Client: What are the starting design and its target?

Consultant: The design is an 83-residue helical minibinder, and the target is a HIT domain-containing protein from Bacillaceae. Every structure and binding outcome here is computed rather than measured.

Client: These are the sequences.

Target: MKNCLICQKHANESIPFIYEHSLLQVYHGPIQSNILGYLYVEPKRHVESWCELTGEELNAVSQTIKYISFLLTHYYKAERVYTVVISEQVRHFHIHLIPRYKDQNAKGLKLIEKATQQKNAANPLLTQKEIDDCTLFLHSRLASLEVKKNGCRQNVSV

Starting binder: DRELRRYLRLFRRFFRRHADFFREILRDPEVFDESFRFLRRLFRPVIEEYERELRARGERVTEEQVRRIFLDILRRLLRGFGV

Predicted starting complex, target first:
């Protein structure tokens, strides 16, 4: 959809993503939220709600969230990974993945509000270098998993 | 050359921390194919510089040339880390 900011972002070759599946893309959230591993999971097709997802889209989204939540919990030591869908101002359906770390003062709805409004304070501030390192780590794990799945399905022979 | 060395210093930490992934890219064309758009965007300044050099010589920039250039850059980086 031409007037959708998320559709425009997906078409922009200059905007880095963490991971691309045929049906979705994953991006790191804004640096101003000061939460390393705050991610957006975004279907490529312009849909505006869960009920508009195809079965394939739903499976891709849910499997991606499951694996990312595992990576954030076990490698980044998130104590929780909040999964939030609002899509009110930007109608294109997208999922916020918000890790909560032990040393953050806010949690639950308070953290979600501060993160999604880009008003979460941190000391020290999140750096672009930390984001780039996280995106490369997450990409490497997601890309390797996707190749393994396709090889297992497509190239399994006797 | 001077610009390539500047970009290599900029990304040195990332290659060192993620050497296993970059080795996998060199060994497995399917991992490279899955990662190519990501890598092209991550290393866009280096890739765009090579694209400009090809165009300045009157050559058409092809995906195959960009892929070969990226793999060559990656091999140079991994040799610099003793791999």
């Amino acid at each position: 959809m031409k007037n959708c900011l998320i559709c425009q972002k997906h078409a922009n070759e200059s905007i880095p993503f963490i991971y691309e599946h045929s049906l979705l893309q994953v991006y790191h959230g804004p640096i101003q939220s000061n939460i390393l591993g705050y991610l957006y999971v975004e279907p490529k097709r312009h849909v505006e709600s869960w009920c508009e997802l195809t079965g394939e889209e739903l499976n891709a989204v849910s499997q991606t969230i499951k694996y990312i939540s595992f990576l954030l919990t076990h490698y980044y030591k998130a104590e929780r990974v909040y999964t939030v869908v609002i899509s009110e101002q930007v109608r294109h359906f997208h999922i916020h993945l918000i890790p909560r770390y032990k040393d953050q003062n806010a949690k639950g709805l308070k953290l979600i509000e501060k993160a999604t409004q880009q008003k979460n304070a941190a000391n020290p501030l999140l750096t672009q270098k930390e984001i780039d390192d996280c995106t490369l780590f997450l990409h490497s794990r997601l890309a390797s998993l996707e190749v393994k799945k396709n090889g297992c399905r497509q190239n399994v022979s006797v | 050359d001077r610009e390539l060395r500047r970009y290599l210093r900029l990304f040195r930490r990332f290659f060192r921390r993620h050497a296993d992934f970059f080795r996998e890219i060199l060994r497995d064309p399917e991992v490279f194919d899955e990662s190519f758009r990501f890598l092209r965007r991550l290393f866009r300044p280096v890739i765009e510089e090579y694209e400009r050099e090809l165009r300045a010589r009157g050559e058409r920039v092809t995906e195959e040339q960009v892929r070969r250039i990226f793999l060559d850059i990656l091999r140079r980086l991994l040799r610099g880390f003793g791999v």

How do they fit together?

Consultant: The binder's first helix lies along the target helix bearing Asp133 and Leu136, touching it through residues including Phe14, Arg17, His18 and Phe21. Its second helix spans that same helix, a strand and the loop around the target's Glu13 to Phe17.

Client: What does E34W do in the binder's second helix?

Consultant: It is predicted to be tolerated, with no real gain. Glu34 rests against the target's Ala143 and Glu146. Tryptophan keeps those neighbors and also reaches Tyr19 and His139, but the extra contact brings no benefit, so Glu34 stays.

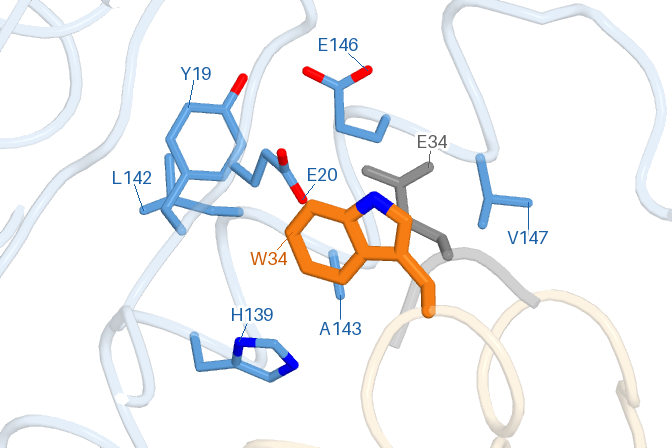
E34W beside the target's Tyr19, His139, Ala143 and Glu146, with the old side chain gray, the new one orange and target residues blue. Here and below, any dashes link polar atoms that lie close in one sampled model; only those that persist from model to model count as bonds in the text.

Client: And R17I, in the first helix?

Consultant: That is predicted to diminish binding. Arg17 forms a salt bridge with the target's Asp133, which isoleucine cannot do. The mutant has no reliable placement on the target, so the missing charge pair is a likely but inferred cause.

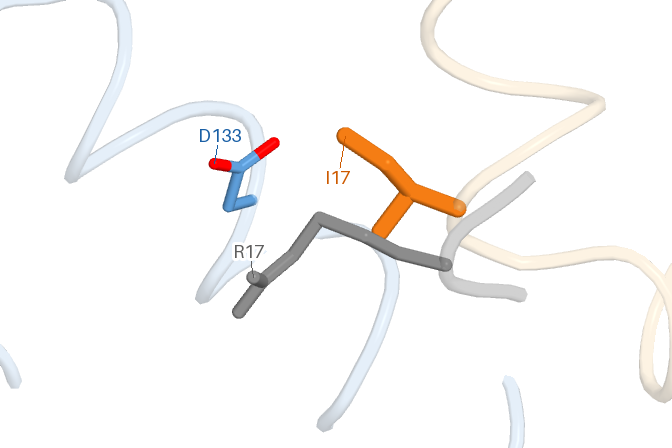
R17I near the target's Asp133.

Client: What about V31A with R44Y, both in the second helix?

Consultant: The pair is predicted to boost binding. Ala31 gives up valine's contact with the target's Val147. Tyr44 trades arginine's hydrogen bond to the target's Ser14 for packing against Glu13 and Ser14. Nearby, the binder's Arg41 exchanges its bond to the target's Glu13 backbone for bonds to the His10 and Asn12 backbone and to Tyr27, while the binder's Leu42 leaves Leu136. A better grip on the loop may explain the result, though neither change can be credited alone. This becomes the working design.

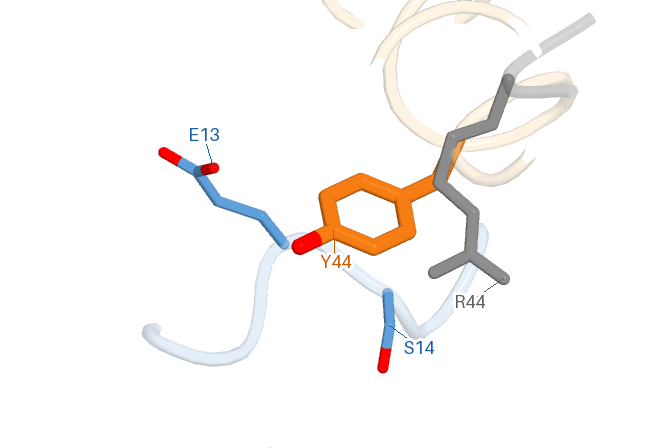
R44Y beside the target's Glu13 and Ser14.

Client: How does F38T fare on that design?

Consultant: It is a large predicted loss. Phe38, in the second helix, sits among the target's Phe17, Ile18, Thr135, Leu136 and His139. With threonine, no dependable complex emerges. In this setting the smaller side chain may leave that largely nonpolar pocket underfilled.

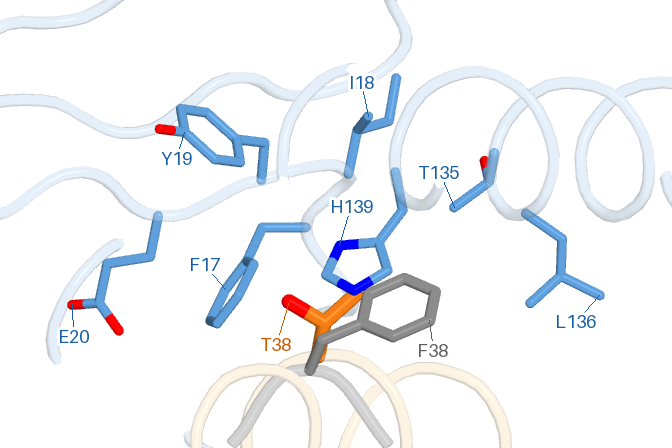
F38T among the target's Phe17, Ile18, Thr135, Leu136 and His139.

Client: Then F14W, in the first helix?

Consultant: It is predicted to be severely damaging. Phe14 lies against the target's Asp132 and Leu136. The larger ring may not fit between the helices, but this mutant's placement is too uncertain to show a clash.

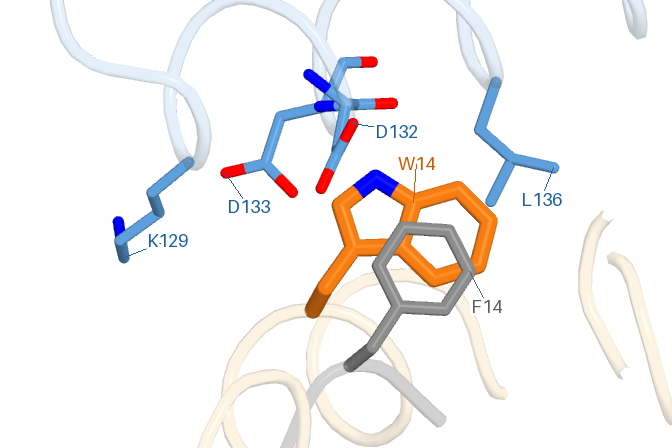
F14W laid onto the earlier design's pose, near the target's Asp132, Asp133 and Leu136.

Client: Suppose R17E, R37K, R41N and Y44I come together?

Consultant: They are predicted to diminish binding sharply. The changes disturb Arg17's salt bridge to the target's Asp133, Arg37's to Glu20, and the hold of Arg41 and Tyr44 on the target's loop. No trustworthy arrangement remains, and the blame cannot be divided.

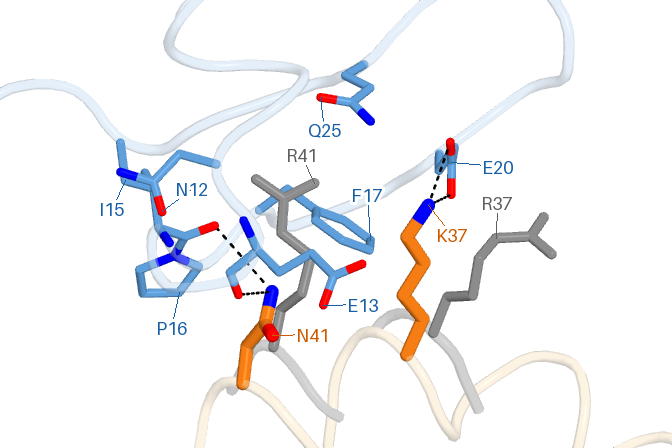
R41N and R37K near the target's Asn12, Glu13, Ile15, Phe17 and Glu20.

Client: What about R41M alone?

Consultant: That gives a large predicted loss. Arg41 reaches from the second helix to hydrogen-bond with the target's backbone at Lys9, His10, Asn12 and Ile15, and with Tyr27. Methionine is long but has no side-chain hydrogen-bond donors, which probably explains why the mutant finds no clear position.

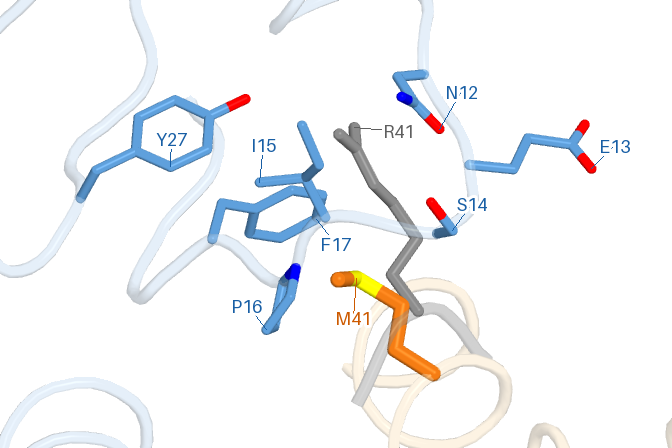
R41M laid onto the earlier design's pose, near the target's Asn12, Glu13, Ile15 and Tyr27.

Client: And L10K, in the first helix?

Consultant: It is predicted to be advantageous and joins the working design. Neither leucine nor lysine touches the target consistently here, so the contacts do not explain it. Lysine may simply suit an exposed position better.

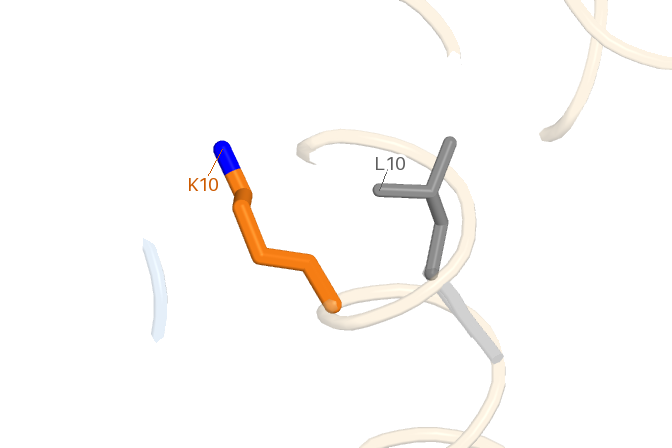
L10K, with no target residue close enough to be drawn.

Client: What does R17E do by itself?

Consultant: It is predicted to be damaging. Arg17 pairs with the target's Asp133 while sitting close to the like-charged Lys129. Glutamate reverses this, pairing with Lys129 but facing Asp133, and the binder's Glu34 also loses contact with Ala143. Matching Asp133 appears to matter more.

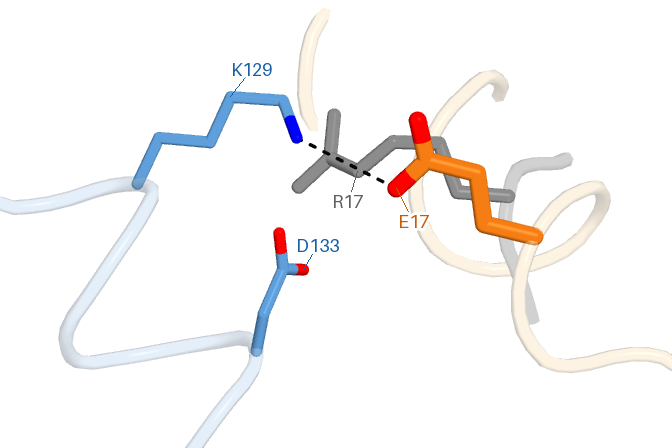
R17E near the target's Lys129 and Asp133.

Client: How about F14K with F38N?

Consultant: The predicted loss is large, and the complex becomes uncertain. Both binder rings touch the target's Leu136, and both give way to polar side chains. Lost nonpolar packing is a plausible cause, though the two effects cannot be separated.

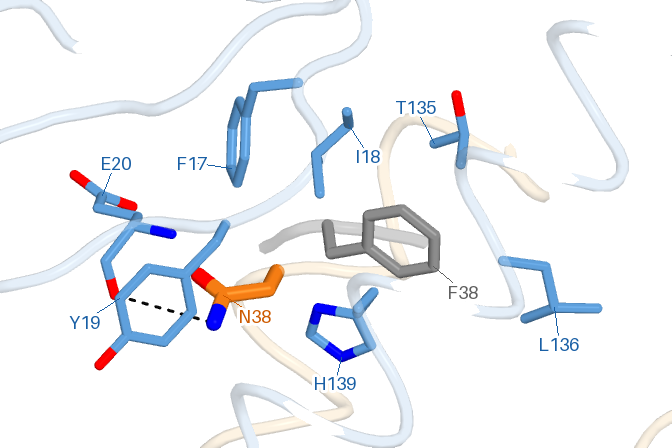
F38N near the target's Phe17, Ile18, Leu136 and His139.

Client: And F14D with R17K?

Consultant: This mutant is predicted to be tolerated, about level with the working design, which stays as it is. Lys17 preserves the salt bridge to the target's Asp133. Asp14 touches the target's Lys129 instead of Asp132 and Leu136, and the binder's Phe15 takes over those vacated contacts. The binder's His18 also gains Phe137, while its Ser35 loses packing on His139. A neighboring ring may thus be covering for Phe14.

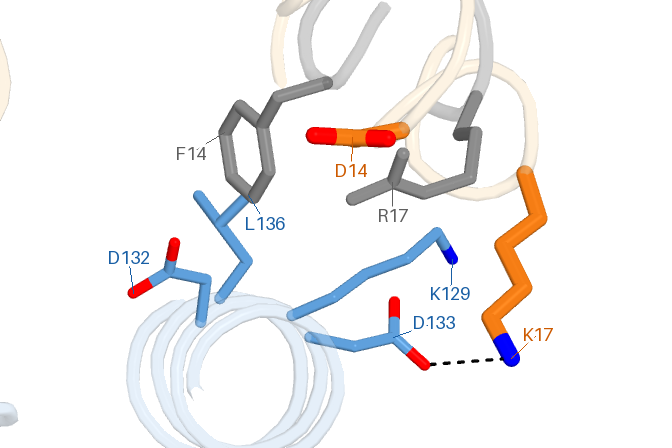
F14D and R17K near the target's Lys129, Asp132, Asp133 and Leu136.

Client: What happens with F14L, E34L, F38A and R40L?

Consultant: Together they are predicted to be highly damaging. Alanine removes the ring from the pocket by the target's Ile18, and Leu40 cannot keep the salt bridge that Arg40 makes to the target's Glu13 in the working design. Leu14 and Leu34 alter contacts along the target helix too. Without a credible complex, no single culprit can be named.

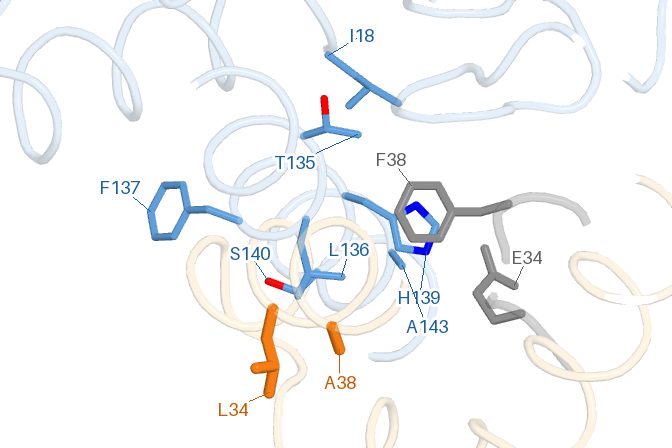
E34L and F38A laid onto the earlier design's pose, near the target's Ile18, Leu136, His139 and Ala143.

Client: Take R40I on its own, in the second helix.

Consultant: It is predicted to diminish binding greatly. Isoleucine cannot pair with the target's Glu13, and its branched side chain is less favorable in a helix than arginine. Either could contribute, since the mutant's position is unresolved.

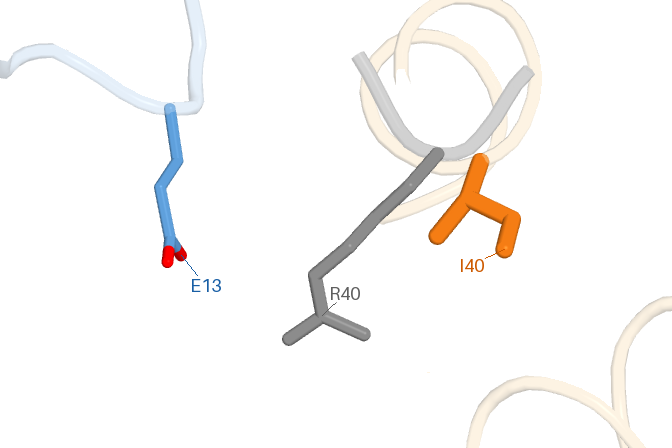
R40I laid onto the earlier design's pose, near the target's Glu13.

Client: What does R41H do?

Consultant: It brings a large predicted loss, with no settled binding mode. Histidine can form hydrogen bonds, but it is shorter and usually uncharged. As with methionine, it probably cannot reproduce arginine's spread of bonds to the target's loop backbone and Tyr27.

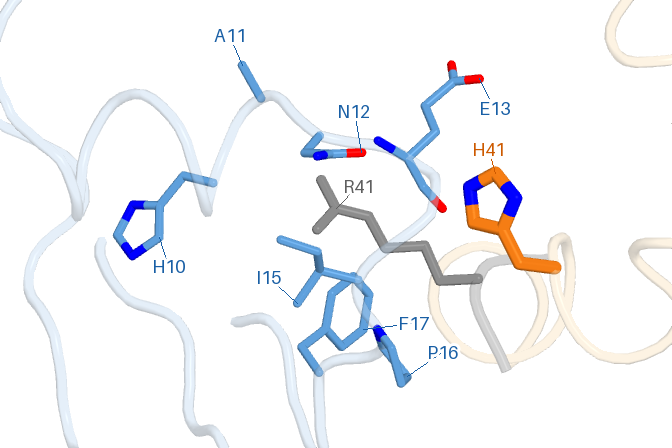
R41H laid onto the earlier design's pose, near the target's His10, Asn12, Glu13 and Ile15.

Client: And F38L?

Consultant: It is predicted to be very damaging, and the mutant cannot be placed reliably. Leucine is nonpolar but lacks the broad, flat ring that lies between the target's Phe17 and His139. Hydrophobicity alone seems insufficient in this pocket.

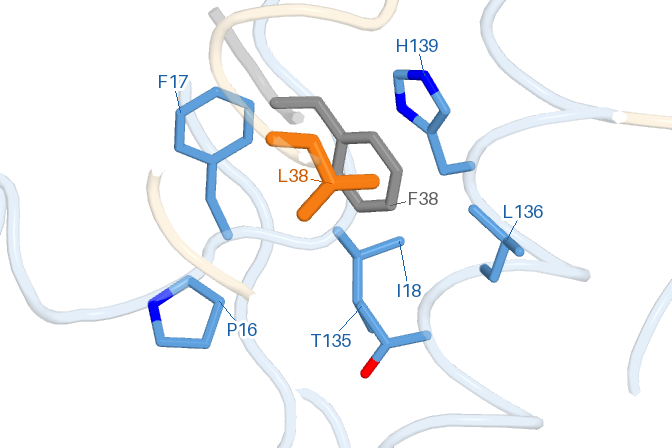
F38L among the target's Phe17, Ile18, Leu136 and His139.

Client: How does R17H with Y44T fare?

Consultant: Another large predicted loss, again without a well-defined complex. Histidine is a poor salt-bridge partner for the target's Asp133, and threonine offers less surface than tyrosine to Glu13 and Ser14. Either or both could be responsible.

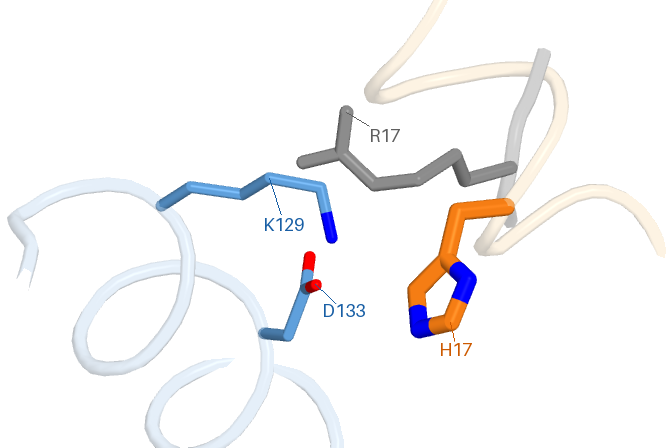
R17H laid onto the earlier design's pose, near the target's Lys129 and Asp133.

Client: What about A31M, in the second helix?

Consultant: It is predicted to boost binding and enters the working design. Ala31 has no lasting target contact, whereas methionine reaches the target's Ala143 and Ser144. The binder's Glu30 also comes against Val147, and its Glu34 gains a hydrogen bond to Tyr19. A long, flexible side chain probably suits the space above those small target residues.

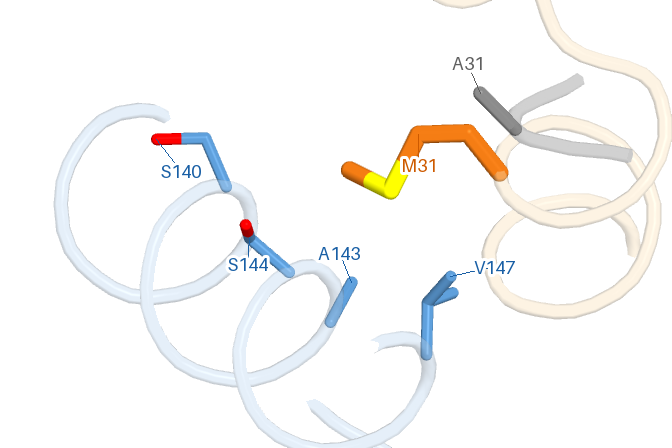
A31M near the target's Ser140, Ala143, Ser144 and Val147.

Client: And F14L, F38T, E49A and I69A together?

Consultant: They give a predicted gain, and all are carried forward. Leu14 keeps phenylalanine's contacts with the target's Asp132 and Leu136 and adds Asp133. Thr38 loses Thr135 and Leu136 but still touches Phe17 and His139, and it hydrogen-bonds to His139 and the Ile18 backbone. Positions 49, in the second helix, and 69, in the third, have no regular target contact before or after.

Elsewhere, the binder's Lys10 forms a salt bridge with the target's Asp132, and Arg13 bonds to the Lys129 backbone. The binder's Arg17 moves off Lys129, and its Phe21 off Leu136. F38T alone is a large predicted loss in an earlier design, so its effect seems to depend on its surroundings. Which change makes the difference is unknown.

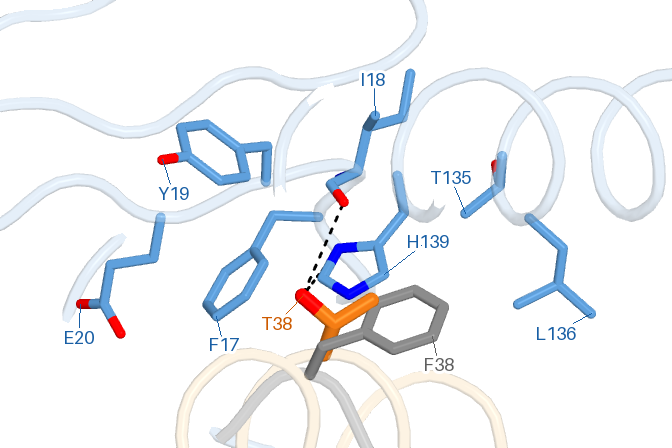
F38T among the target's Phe17, Ile18, Leu136 and His139.

Client: Which design is best overall?

Consultant: That last mutant, which is predicted to bind far better than the start and has a confidently modelled interface. It carries L10K, F14L, V31M, F38T, R44Y, E49A and I69A.

Final binder: DRELRRYLRKFRRLFRRHADFFREILRDPEMFDESFRTLRRLFYPVIEAYERELRARGERVTEEQVRRAFLDILRRLLRGFGV

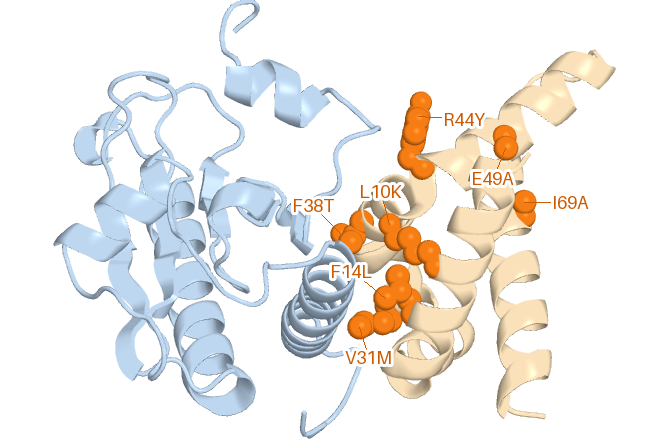
The whole final complex, with the target pale blue, the binder pale orange and side chains that differ from the start as orange spheres.

Client: So what does this target want from a binder?

Consultant: The predictions favor positive side chains facing its acidic residues: arginine, or possibly lysine, at binder position 17 for Asp133, and arginine at 40 for Glu13. They strongly favor Arg41, bonded to the target's loop backbone and Tyr27. Methionine at 31 suits the patch around the target's Ala143, and lysine is preferred to leucine at 10. Tyr44 against the loop and Leu14 against the target's Leu136 belong to the best design, though neither is assessed alone.

Binder position 38 appears to need either a phenylalanine filling the pocket or, in the right setting, a hydrogen-bonding threonine. The predictions argue against leucine there, tryptophan at 14, isoleucine or glutamate at 17, isoleucine at 40, and methionine or histidine at 41.